Researcher: The target is a DUF4286 family protein from Flavobacteriales.

Target sequence: MAILSITFHTEEHKINDWNSFLEEELLEIIKNFSRKYIISEVESEMLSEGKNTNVLLFFDNQSDRIYFLENELPHISNKIFDKFSESVLIFNTFLNKIESNI

Starting binder: QGADFRTETLTLKEFAELLERLNELRKRAEESGSPEARLLDRFYSMLRAEYEIAREVSSGEDTTVPISVDSRVRAFPRLLRFIRRFAEQ

Predicted starting complex, target first:
Amino acid sequence: MAILSITFHTEEHKINDWNSFLEEELLEIIKNFSRKYIISEVESEMLSEGKNTNVLLFFDNQSDRIYFLENELPHISNKIFDKFSESVLIFNTFLNKIESNI
Amino acid sequence: QGADFRTETLTLKEFAELLERLNELRKRAEESGSPEARLLDRFYSMLRAEYEIAREVSSGEDTTVPISVDSRVRAFPRLLRFIRRFAEQ
């Protein structure tokens, strides 16, 4: 199982706009990929300002994850950049699930 | 014009060391009133969140973690160079 972890940092003054975008646009985009996902708000004690949102996407293999990064994530990133510019920053990591009881 | 993701690979040990170094830079920038302090805070918080997830999923300090960012964000070229130098140590 291959995992793509995506963290979005949103500046304080754009949090309301971000929450609307998440509910109205981003969530629908994620659901249309027909993949397992977890969307979480990162607890505030890890932040000095703004808000972190995390999305975990689960793939059957590393090739499907690479395809997503090269072909789907750029479209998402473009939508976010067009609306928020640098008020929302995006950082990704690639993880491989070794063991889980969930 | 479009998104341009750039990837650097770190072990969990290197990721933890990067976070320590980034936190030191963040604190110094804050103390000096540097305009970069806010951006360093943002990077630190995002990388910390990603590190905690990676540590929970991974089983050892030698586990590698590819890290990817959109290089169009102008602040990221400086961070990418910092990460790349660290990974090449």

Modeller: All structures and binding outcomes here are computed, and none has been measured.

Researcher: The first trial is S45N+E50R+A54S, in binder helix 2. Ser45 hydrogen-bonds to target Asn52, Glu50 to target Ser5, Thr7 and Thr93, and Ala54 grazes target Leu95. What happens to affinity?

Modeller: Predicted affinity falls sharply, and no reliable pose emerges. Arginine probably cannot replace glutamate among those hydroxyls, though no mutation is isolated.

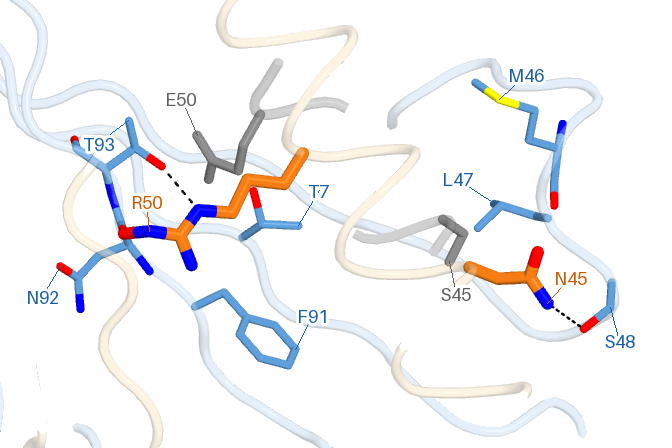
E50R and S45N near target Thr7, Leu47 and Thr93, with old side chains gray, new ones orange and target residues blue. Here and below, any dashes link polar atoms that lie close in one sampled model; some don't hold up in repeat predictions, and the text doesn't count them.

Researcher: Assume S58L+V69L. The binder's loop residue Ser58 brushes target Ile98, and Val69, in strand 2, rests on target Phe91. Does binding drop?

Modeller: No, it is predicted to rise, and this becomes the baseline. Leu58 packs against target Leu95, while Leu69 keeps the Phe91 contact. Extra hydrophobic burial may explain the gain.

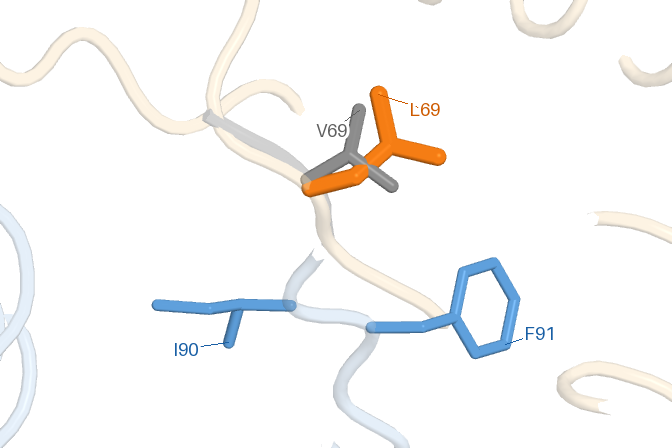
V69L beside target Ile90 and Phe91.

Researcher: How does L58I+V65F fare? Binder Leu58 meets target Leu95, and Val65, in strand 2, meets target Thr93.

Modeller: Much worse in the prediction. Both replacements keep those partners, so the contacts explain little, although binder Glu50 loses a hydrogen bond to target Asn54.

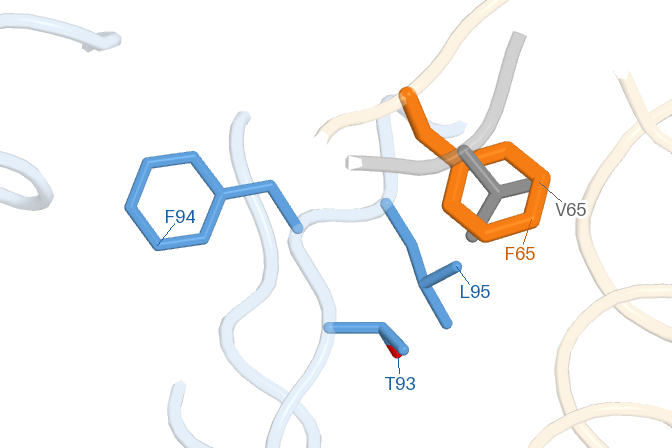
V65F beside target Thr93, Phe94 and Leu95.

Researcher: Would you expect M46Y+A54L+F76Y to help? Binder Met46 lies against target Thr7, His9, Leu89 and Phe91, Ala54 grazes target Leu95, and Phe76, in helix 3, touches target Leu89.

Modeller: No, it should hinder binding severely, and no credible pose is predicted. All three side chains grow, suggesting crowding.

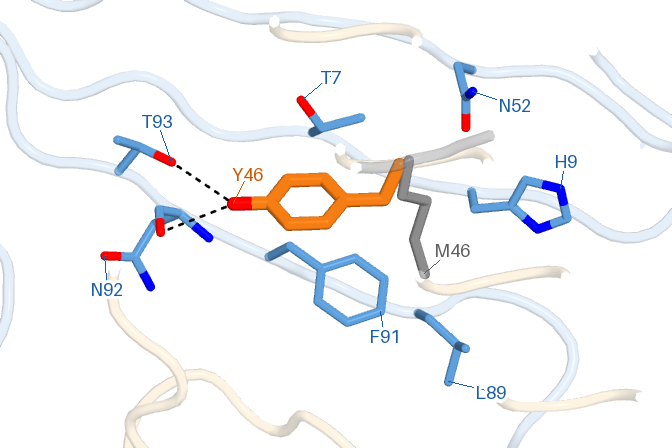
M46Y near target Thr7, His9, Leu89 and Phe91.

Researcher: Would R42Q+E50T+I67L improve on the baseline? Binder Arg42, in helix 2, salt-bridges target Glu11 and hydrogen-bonds to the backbone of target His9, Glu86 and Ser87. Glu50 bonds to the target's hydroxyls, and Ile67, in strand 2, contacts target Phe91 and Thr93.

Modeller: No, it is a major predicted setback, with no dependable pose. Disrupting two polar networks at once is the likely cause.

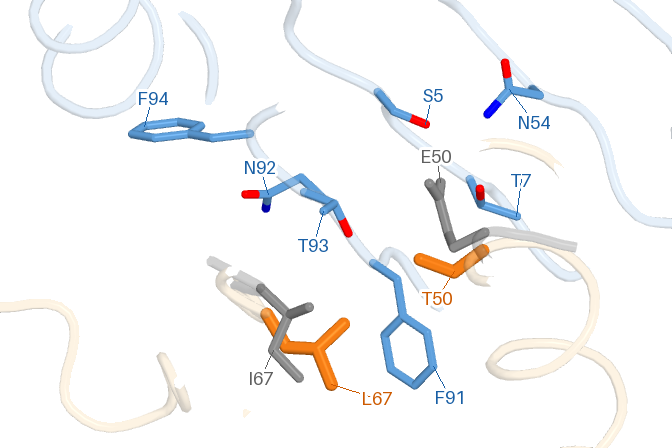
E50T and I67L near target Ser5, Thr7, Phe91 and Thr93.

Researcher: What does A3G+A54M+F76Y do? The binder's loop residue Ala3 touches target Pro74 and Asn78, Ala54 skims target Leu95, and Phe76 meets target Leu89.

Modeller: It reduces predicted affinity. Met54 reaches target Thr93 and Tyr76 hydrogen-bonds to target Ile90's backbone, but Gly3 hardly makes contact and binder Glu50 loses some contacts with target Ser5 and Thr7. Those losses may outweigh the gains.

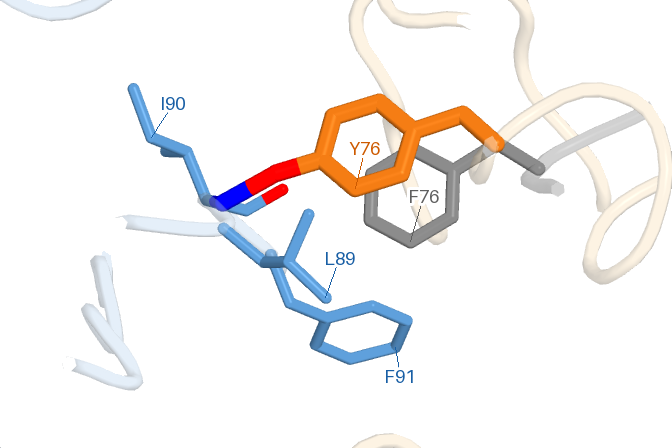
F76Y beside target Leu89, Ile90 and Phe91.

Researcher: Suppose S68I+R74A. Binder Ser68, in strand 2, pairs with target Asn92, and the loop residue Arg74 bonds to target Glu86, both through their backbones. Does binding drop?

Modeller: No, it is predicted to stay about level, so the baseline stands. Both bonds survive, presumably because they need no particular side chain. Ile68 adds packing on target Asn92 and Thr93 without evident benefit.

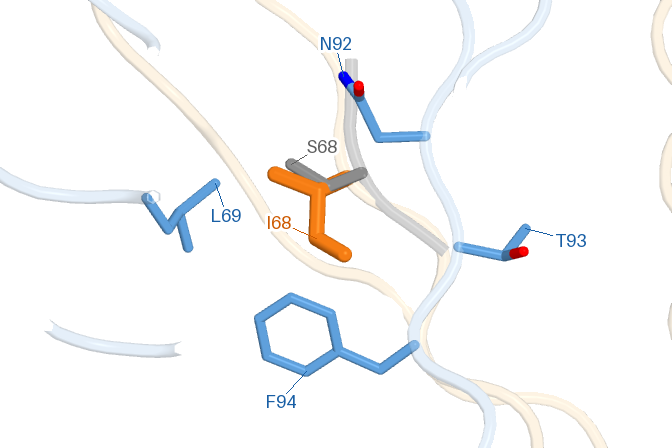
S68I beside target Asn92, Thr93 and Phe94.

Researcher: How does T7Y+R42I compare? Binder Thr7, in strand 1, just reaches target Phe94, and Arg42 holds its network around target Glu11.

Modeller: It is predicted to fare far worse. Tyr7 stays peripheral, while Ile42 only packs on target His9. A hydrocarbon side chain supplies neither the salt bridge nor the hydrogen bonds, which probably explains the fall.

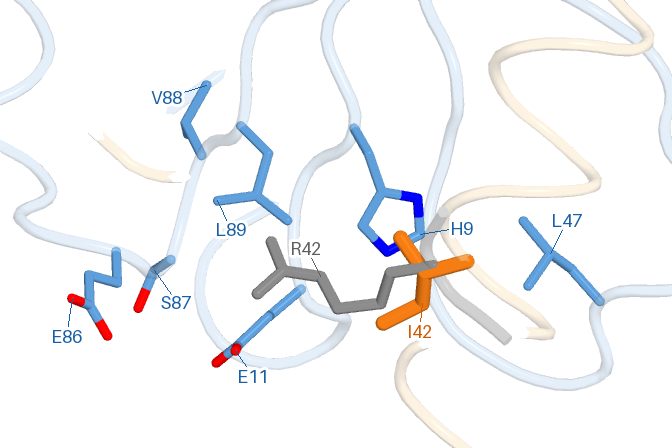
R42I near target His9, Glu11, Glu86 and Ser87.

Researcher: Should Q1S+E50N+L58D help? Binder Gln1 has no lasting target contact, Glu50 bonds to target Ser5, Thr7, Asn54 and Thr93, and Leu58 covers target Leu95.

Modeller: No, it should hinder predicted binding greatly. Ser1 remains free. Asn50 keeps the hydroxyl bonds but misses target Asn54 and the Thr7 backbone, and Asp58 leaves target Leu95. Shorter reach and lost hydrophobic packing could both contribute.

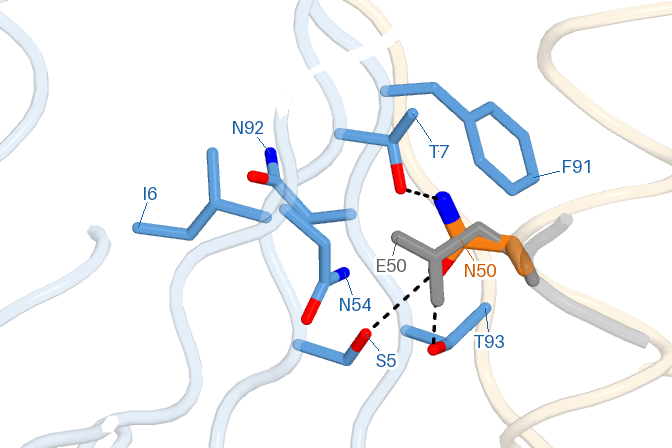
E50N near target Ser5, Thr7, Asn54 and Thr93.

Researcher: Would F15R+L69F+F76P be an improvement? Binder Phe15, in helix 1, grazes target Phe91 and Thr93, Leu69 packs on Phe91, and Phe76 on target Leu89.

Modeller: No, a predicted setback, and the pose shifts. Arg15 stays marginal, Phe69 moves to target Thr93 and Leu95, and Pro76 to target Glu86. Leaving the original hydrophobic partners may be the cost.

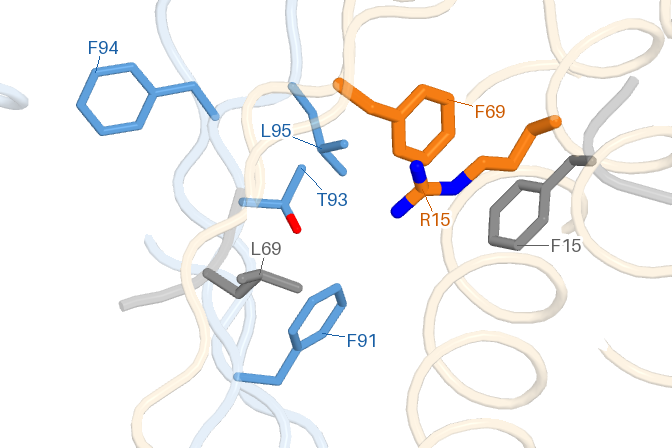
L69F and F15R near target Phe91, Thr93 and Leu95, with the old binder laid onto the new pose.

Researcher: What about affinity with R42L+V57D+I67Y? Binder Arg42 pairs with target Glu11, Val57, in helix 2, touches target Leu95 and Lys97, and Ile67 touches target Phe91 and Thr93.

Modeller: Predicted affinity drops steeply, leaving no trustworthy pose. Leucine cannot form the salt bridge, and aspartate probably suits Leu95 poorly.

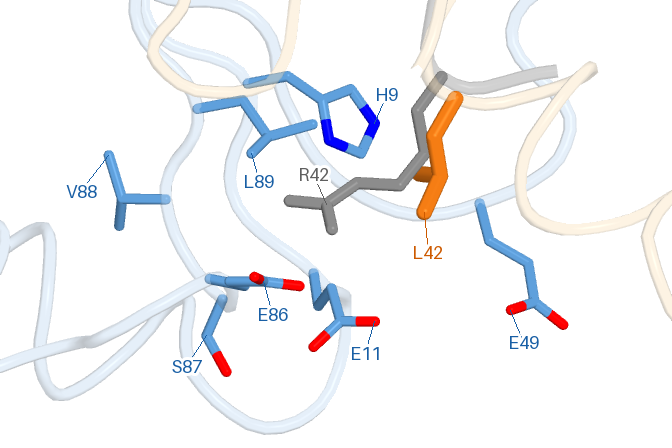
R42L near target His9, Glu11 and Glu86, with the variant laid onto the earlier design's pose.

Researcher: Assume R74P+I83A. Binder Arg74 makes its backbone bond to target Glu86, and Ile83, in helix 3, brushes target Phe91. Does binding drop?

Modeller: Yes, it is predicted to. Pro74 loses that bond and Ala83 makes no steady contact. Proline lacks the backbone NH that alanine kept, which may be the difference.

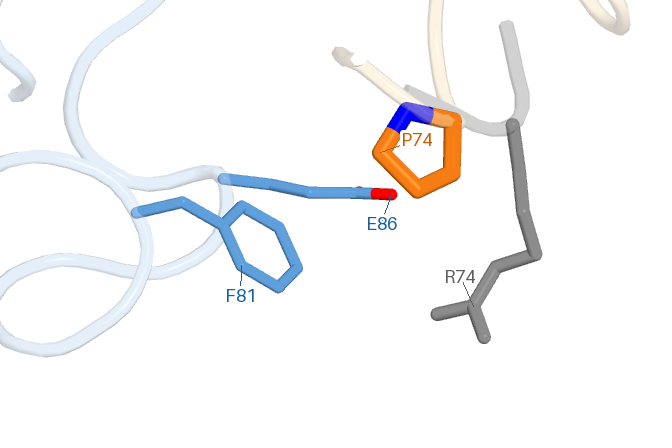
R74P near target Phe81 and Glu86.

Researcher: How does Y44L+F76I fare? Binder Tyr44, in helix 2, leans on target Met46, and Phe76 on target Leu89.

Modeller: Worse, by prediction. Neither replacement holds a contact, suggesting these smaller side chains fall short of the surface the rings reached.

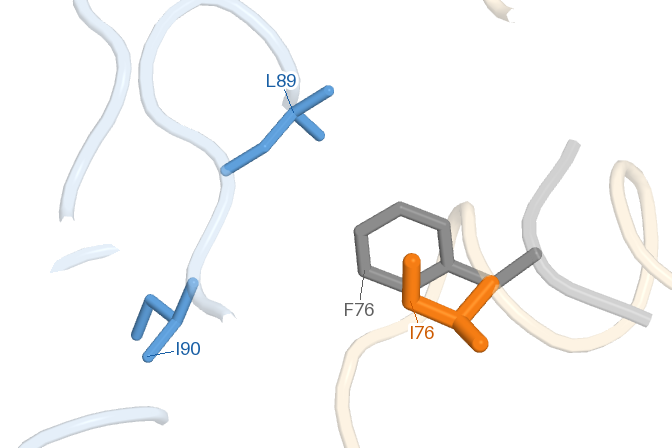
F76I near target Leu89 and Ile90.

Researcher: Would you expect R42Q+L69F to help? Binder Arg42 ties together target His9, Glu11, Glu86 and Ser87, and Leu69 sits on target Phe91.

Modeller: No, predicted binding suffers badly. Phe69 retains Phe91, but Gln42 merely packs on His9. Polarity without arginine's charge and reach appears insufficient.

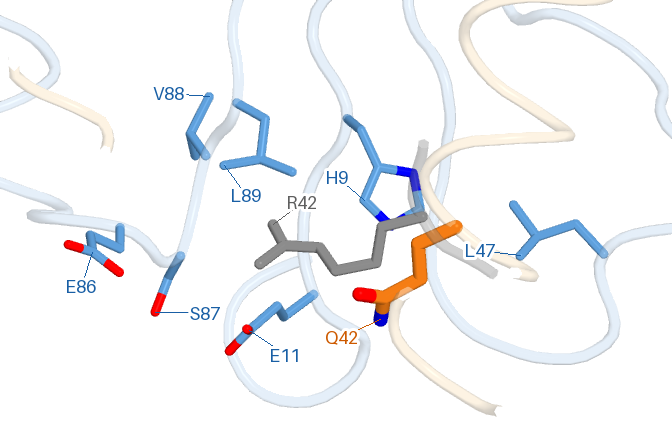
R42Q near target His9, Glu11, Glu86 and Ser87.

Researcher: Would R26L+R42V beat the baseline? Binder Arg26, in helix 1, skims target Met46, and Arg42 anchors at target Glu11.

Modeller: No, it is a large predicted setback. Leu26 still only skims Met46, while Val42 keeps just the packing on target His9. Every Arg42 replacement so far accompanies a steep fall, implicating its network, though none comes alone.

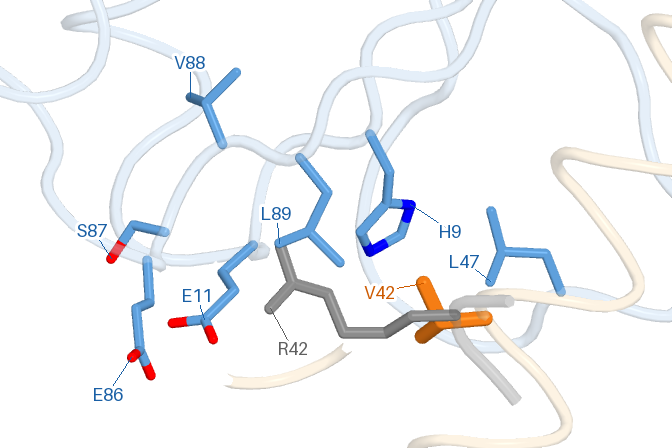
R42V near target His9, Glu11, Glu86 and Ser87.

Researcher: What does F5Y+M46A+A49T do? Binder Phe5, in strand 1, contacts target Leu73, Pro74 and Ser77. In helix 2, Met46 contacts target Thr7, His9, Leu89 and Phe91, and Ala49 meets target Val42.

Modeller: It raises predicted affinity greatly and becomes the baseline. Tyr5 hydrogen-bonds to target Ser77, Ala46 touches only target Phe91, and Thr49 adds target Thr7. Binder Phe43 and Phe76 now reach Phe91, while Glu50 and Ile67 leave it. Removing methionine's bulk may allow this repacking, but the three mutations share the credit.

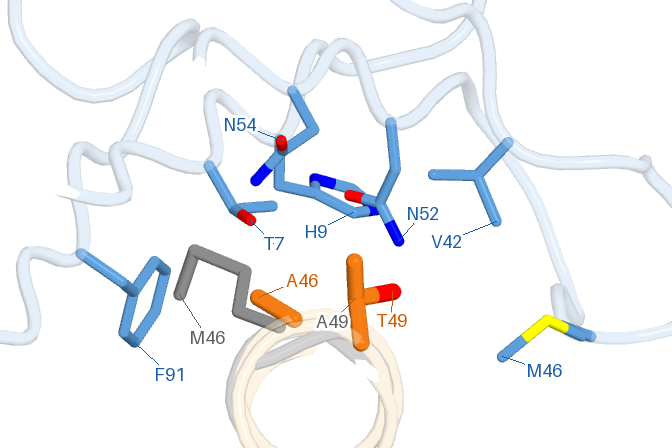
M46A and A49T near target Thr7, His9, Val42 and Phe91.

Researcher: Which design is best overall?

Modeller: That one, carrying S58L+V69L and F5Y+M46A+A49T. Its modelled interface is confident, and its predicted binding far exceeds the starting design's.

Final binder: QGADYRTETLTLKEFAELLERLNELRKRAEESGSPEARLLDRFYSALRTEYEIAREVLSGEDTTVPISLDSRVRAFPRLLRFIRRFAEQ

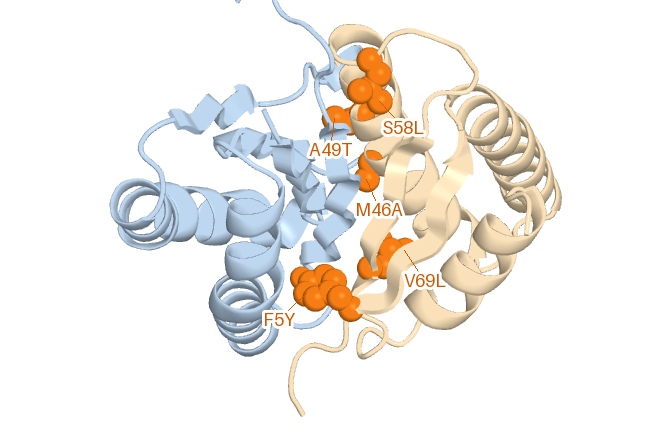
The final complex, with the target pale blue, the binder pale orange and side chains that differ from the start as orange spheres.

Researcher: What does this target want from a binder?

Modeller: The predictions favor two polar anchors on binder helix 2: arginine at 42, for target Glu11 and the nearby backbone, and glutamate at 50, for target Ser5, Thr7, Asn54 and Thr93. They favor hydrophobic cover of target Phe91, including binder Leu69 and Phe76, and of target Leu95 by binder Val57 and Leu58. Small Ala46, with Thr49 and a Tyr5 hydroxyl for target Ser77, is favored as a set.

Binder positions 66 and 68 pair with the target's strand at Phe94 and Asn92. Side chains at 68 and 74 seem more tolerant, provided their backbone bonds survive. Although the evidence comes from combined mutations, the predictions argue against replacing either anchor or Phe76, adding bulk at 46 or 54, and placing aspartate at 57 or 58 or proline at 74.